# Changing a minibinder against a Hint domain protein

The target is a Hedgehog/Intein (Hint) domain-containing protein from Gammaproteobacteria.

Target sequence: MNNGELLNLSVGDSIPGSRFGARSWSGEVVIQGKPVSIDVTRQAVKALAGQQFPVLAELELYFSCLVRKQVRFRTLAGFNEVSTGYARVLPGLFASFRAVCTQHCRIADVGNKPPVETLPVKRSSLFVPDWLKLDFRAGQWLGAYGFKRTL

Starting minibinder: SLLAILRSILQLFNLSPELLENFRFKDEDGNEIDAASALKGKEDIDFPQIEITAIVNVDDGEYLITRIFDLKKNDDGIYRIASAEIDEVKQ

Modelled complex:
């Protein structure tokens, strides 16, 4: 994958809102065929307007000796939203989901790129979460996702 | 431990903790394995399968959701999830 390459498709007209009067955003976005209820805080909407490159929220479900959830963030110059398997949340903000495994039971010390493999998942769309919350605080993107209660 | 895996699955999917007793254990051919034997390692099962079924009520009806996980032992004898599947049947 060629990170850092700039794509003109996302510049200028894709980034929501001005820094003045930014409001939170809520909506439903289809990720891998499943509708996901997404809430983006006012602080995150404001931060998005100041971003030079698209922001990618990568939802990861880790399967190892335990099951863990994570939302990782990166920016990508040259991001091409048409070809990548990312869903558009807002102009300049995209989300993806993947189920991954690691043969190591401890992932706490792993940096931005843990040693993971794609988990063999049948009907992977059913593992996509029900909700996603995105925030920006203290100069950092934050995210959480989950499932509705079932009985 | 295997129990830790089962509890983390319930927590992930926001399932009731009392559903822990509803996990079923199956061999590679889909035959039911006694849970006590699977947990104690009395059978030579390298890749046990576990599944949990729950009833989910949504806008368009009631569904049975079966979550199926294949387990694999690492060289140190610790189980990990090696594959996953969800099967959904409308009631």

Every structure and outcome here is a computational prediction, and none comes from an assay.

Step 1. The change is A to L at position 82, in the binder's fifth strand, where alanine grazes the target's L119 and P120. The variant behaves as a compromised binder in the prediction, so the start remains the running best. No reliable binding pose emerges, but a plausible reason is that leucine needs more room than this spot offers.

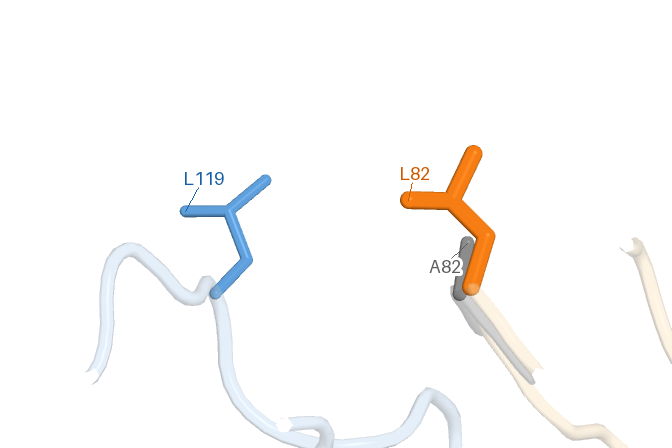
A to L at position 82 beside the target's L119, with the old side chain gray, the new one orange and the target residue blue. The close-ups each come from a single predicted structure, whose polar contacts are dashed; the text follows the consensus of the predictions, so the two can differ.

Step 2. Y to E at position 79 replaces a fifth-strand tyrosine that brushes the target's C65. Should it be adopted, the target is expected to be held far more weakly, so it is dropped. So faint a contact does not explain the loss. The ring may help support the binder's own fold.

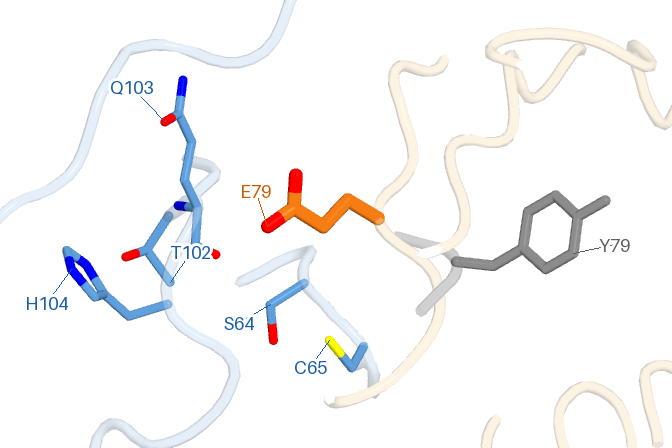
Y to E at position 79, laid onto the earlier pose near the target's S64, C65 and Q103.

Step 3. Consider N to G at position 14. This loop asparagine rests against the target's K148 and R149 and shares a backbone hydrogen bond with its T150. Relative to the running best, predicted affinity is sharply lowered, and asparagine stays. Glycine could still make a backbone bond, so the likelier costs are the missing side chain and a floppier loop.

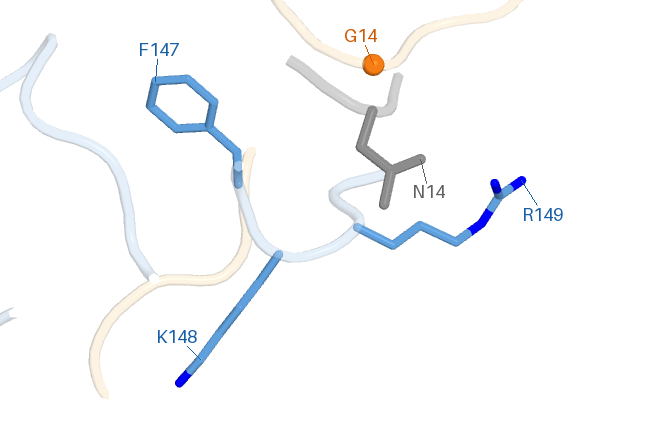
N to G at position 14, laid onto the earlier pose beside the target's F147, K148 and R149.

Step 4. Three changes come together: F to I at position 69, I to W at position 81 and A to W at position 82. The binder's F69 meets the target's F63 and F127, its I81 meets target F63 and pairs backbones with target S64, and its A82 grazes target L119 and P120. In the model, this looks like a far worse binder than the running best, and it is set aside. Adjacent tryptophans may crowd the strand pairing, though no single change can be blamed.

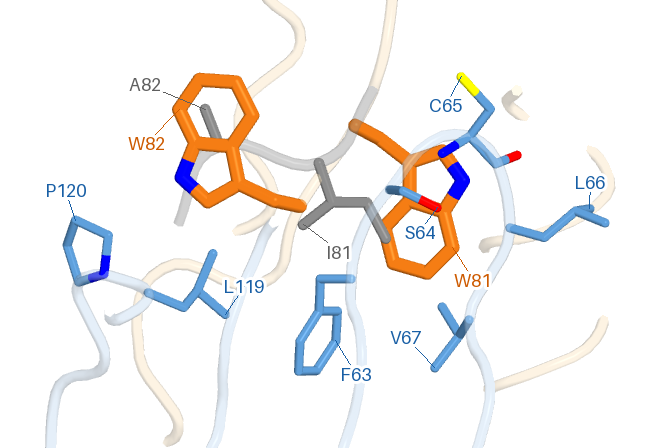
I to W at position 81 and A to W at position 82, laid onto the earlier pose near the target's F63, S64, L119 and P120.

Step 5. S to P at position 16 alters a loop serine in light contact with the target's T150. The variant is predicted to behave as an improved binder and becomes the running best. Proline only skims the target's R149 and L151, while the binder's N14 and A84 lose their backbone bonds to target T150 and P120, and its L15 no longer rests on T150. These contacts do not account for the gain. Perhaps proline stiffens the loop in a useful shape.

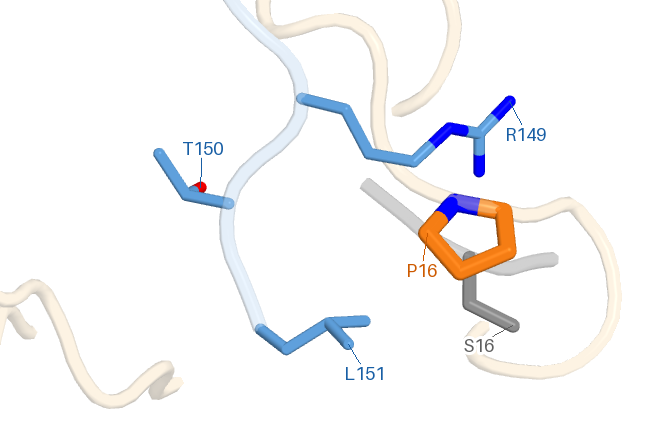
S to P at position 16 beside the target's R149, T150 and L151.

Step 6. R to M at position 80 replaces an arginine lying against the target's S64, C65 and Q103. With methionine there, the modelled hold on the target is far weaker, and arginine is kept. Methionine is also long, but it lacks the charged, hydrogen-bonding tip that probably suits this fairly polar patch.

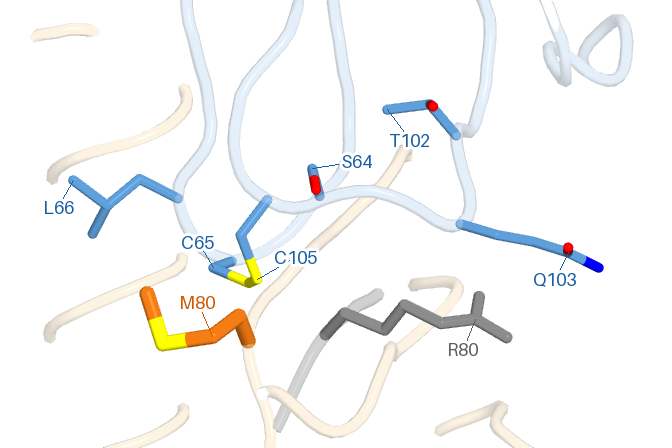
R to M at position 80, laid onto the earlier pose near the target's S64, C65 and Q103.

Step 7. Consider Y to L at position 79, I to S at position 81 and I to F at position 86. The tyrosine brushes the target's C65, the first isoleucine engages its F63 and S64, and the second sits against its L126 and F127. Computed affinity falls far below that of the running best, and the set is discarded. Serine would offer the target's F63 little nonpolar surface, but either companion change could also contribute.

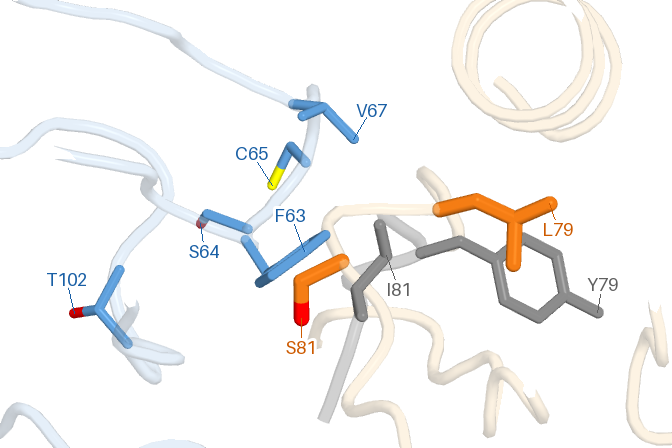
I to S at position 81 and Y to L at position 79, laid onto the earlier pose near the target's F63, S64 and C65.

Step 8. This step combines N to G at position 14, A to V at position 54 and I to A at position 86. The old residues touch the target's R149, its L151, and its L126 and F127, respectively. The modelled variant looks much worse than the running best and is not kept. The glycine change was costly alone in step 3 and may be enough to explain this, leaving the other two unjudged.

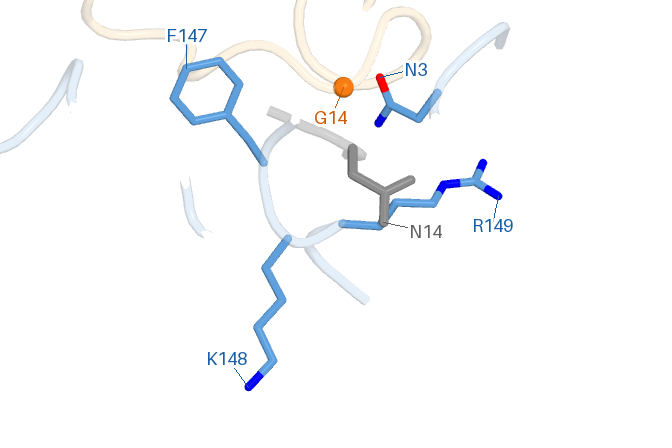
N to G at position 14 with the target's N3, F147, K148 and R149.

Step 9. F to L at position 13 replaces a ring in the binder's first helix that nestles against the target's F127 and F147. The variant behaves as a severely compromised binder in the prediction, so phenylalanine stays. Leucine is hydrophobic too, which suggests that these aromatic neighbors call for the size and flat face of a ring.

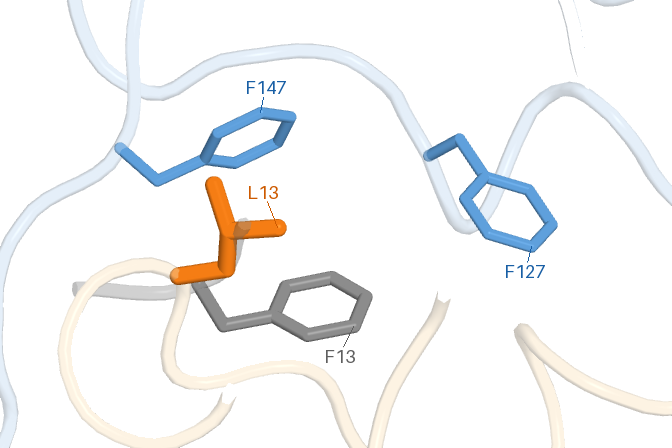
F to L at position 13 with the target's F127 and F147.

Step 10. S to N at position 8 alters a helix serine that touches the target's V67 and hydrogen-bonds to its backbone. Should asparagine be adopted, the target is predicted to be held much more loosely, so serine remains. Asparagine can form hydrogen bonds, but it is probably too long to make this one without displacing the helix.

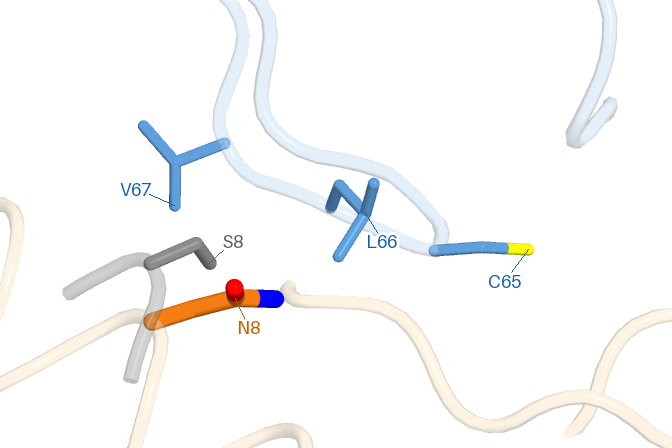
S to N at position 8, laid onto the earlier pose beside the target's C65, L66 and V67.

Step 11. Consider L to N at position 12, I to V at position 78 and I to N at position 81. The leucine lies among the target's L61, F63, V67, K69 and F147, while the binder's I78 meets target C65 and its I81 engages target F63 and S64. Predicted affinity is greatly lowered, and the running best stands. Burying polar amides against a largely oily surface is a likely cost, although the three effects cannot be separated.

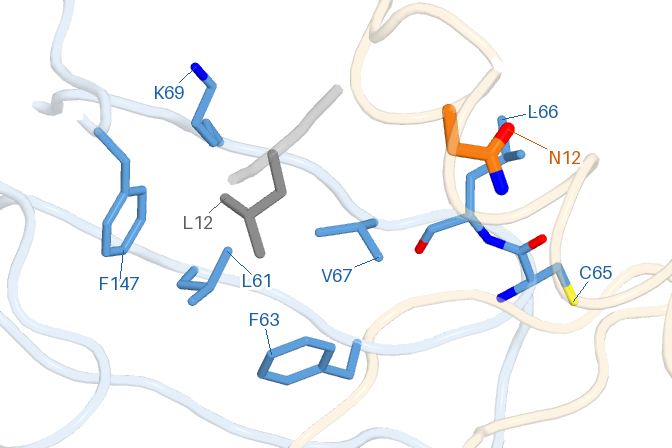
L to N at position 12, laid onto the earlier pose among the target's L61, F63, V67, K69 and F147.

Step 12. I to N at position 9 replaces a helix isoleucine that only just reaches the target's V67. In the model, the variant looks like a far poorer binder than the running best, and it is rejected. The interface offers little explanation. Isoleucine may instead anchor the helix to the binder's core.

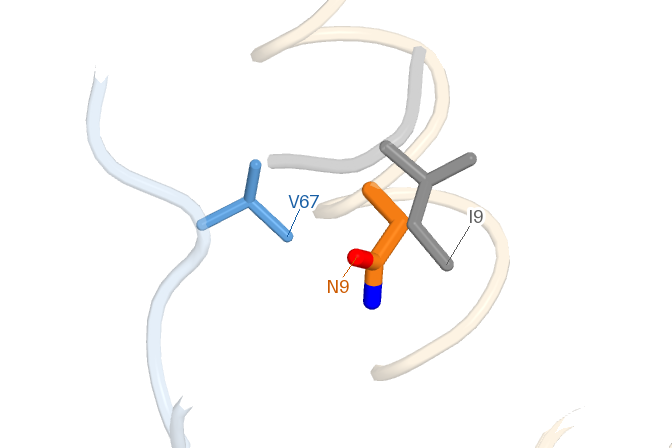
I to N at position 9 near the target's V67.

Step 13. The changes are I to L at position 5, L to T at position 12 and V to L at position 56. The isoleucine skims the target's S64, C65 and L66, the leucine sits among its L61, F63, V67, K69 and F147, and the valine grazes its T150 and L151. The variant is predicted to behave as a greatly improved binder and becomes the running best. The binder's L5 now settles against target C65 and L66, and its L56 against target K148 and T150. Its T12 still touches target V67 and K69 and adds a hydrogen bond to the V67 backbone. Meanwhile, binder F13 gains contact with target L61 and F63, and binder N14 regains its backbone bond to target T150. The smaller threonine may make room for the neighboring ring, but the credit belongs to the three changes together.

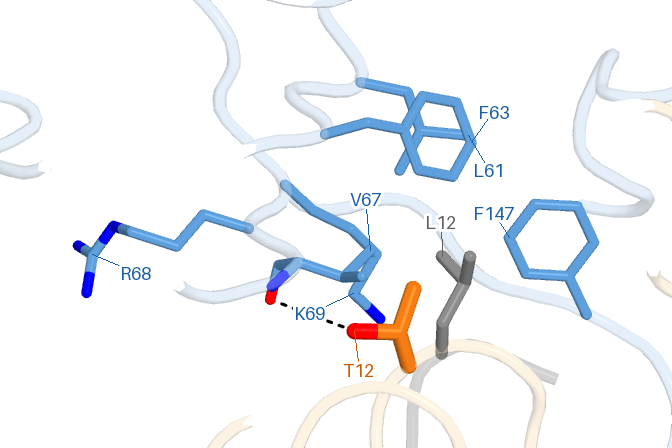
L to T at position 12 among the target's L61, F63, V67, K69 and F147.

Step 14. A to E at position 4 comes with I to A at position 50 and I to A at position 86. The binder's A4 brushes target L66, its I50 has no lasting contact with the target, and its I86 rests on target L126 and F127. Should these be adopted, the target is expected to be held about equally tightly, and the running best is unchanged. Glutamate still only brushes L66, position 50 stays out of contact, and the binder's A86 still meets both partners. A large side chain therefore seems unnecessary at position 86, at least in this design.

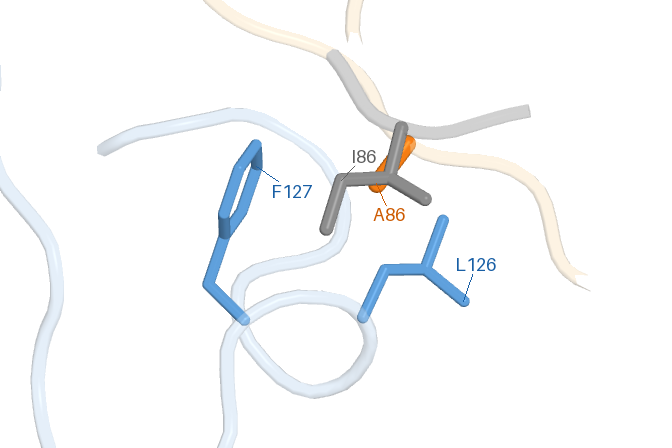
I to A at position 86 beside the target's L126 and F127.

Step 15. Consider A to M at position 4, V to E at position 58 and E to L at position 88. The old residues make glancing contact with the target's L66, K148 and L126, respectively. Relative to the running best, computed affinity is much lower, and none is kept. The first two contacts persist, the third fades, and binder E85 comes to rest on target K122. Elsewhere, binder N14 loses its packing against target K148, and target L151 loses both its contact with binder P16 and its backbone bond with binder I55. Glutamate may unsettle the third strand, which carries positions 55 and 58, but that change is not tested alone.

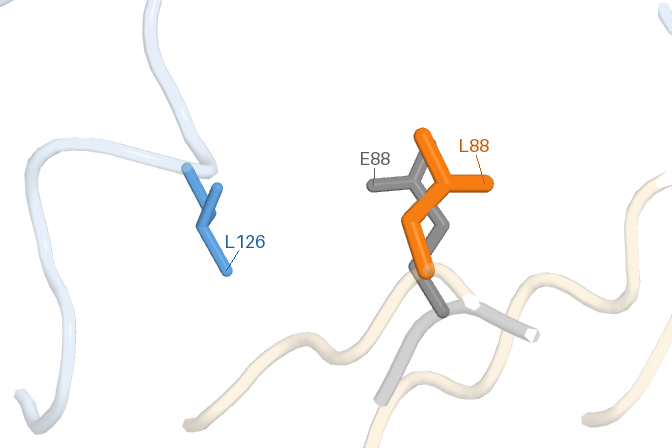
E to L at position 88 near the target's L126.

Step 16. N to Y at position 14 joins E to F at position 85 and I to L at position 86. The asparagine hydrogen-bonds to the backbone of the target's F147 and T150 and lies against its K148 and R149. The glutamate skims target K122 and F127, and the isoleucine meets target L126 and F127. The variant looks like a far worse binder in the prediction and is dropped. There is no dependable pose to inspect. Both replacements tried at position 14 accompany large losses, hinting that asparagine's compact, polar shape matters, though the other changes may share the blame.

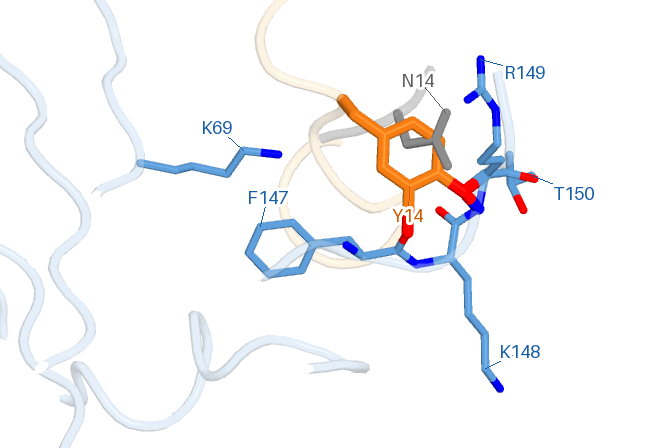
N to Y at position 14 with the target's F147, K148, R149 and T150.

The highest-ranked design is the one from step 13, predicted to bind far better than the start. It carries I to L at position 5, L to T at position 12, S to P at position 16 and V to L at position 56.

Final sequence: SLLALLRSILQTFNLPPELLENFRFKDEDGNEIDAASALKGKEDIDFPQIEITAILNVDDGEYLITRIFDLKKNDDGIYRIASAEIDEVKQ

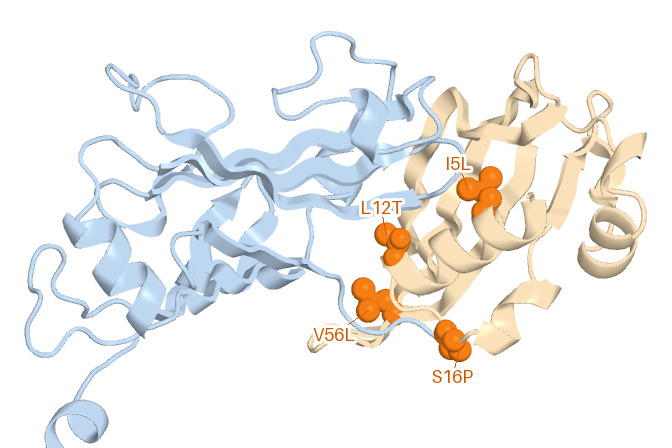
The whole final complex, with the target pale blue, the binder pale orange and the side chains that differ from the start as orange spheres.

Against this target, the predictions favor a helix that covers the hydrophobic surface around target L61, F63, F127 and F147. On the binder, that means an aromatic ring at position 13 and a small serine at position 8 to bond with the target's V67 backbone. Binder L5, T12 and L56 are favored as a set, supplying nonpolar packing and another hydrogen bond to that backbone. Along the target's F147 to L151 stretch, the preferred binder loop has asparagine at position 14 and proline at position 16.

In the binder's sheet, the favored design keeps nonpolar F69 and I81 against target F63, a backbone pairing with target S64, and arginine at position 80 beside target Q103. Position 86 appears to accept either isoleucine or alanine. The predictions argue against bulk at binder position 82, glycine at 14, asparagine at 9 and glutamate at 79. The original residues at 9, 79 and 82 hardly touch the target, so light contact does not mean that a position is free to change.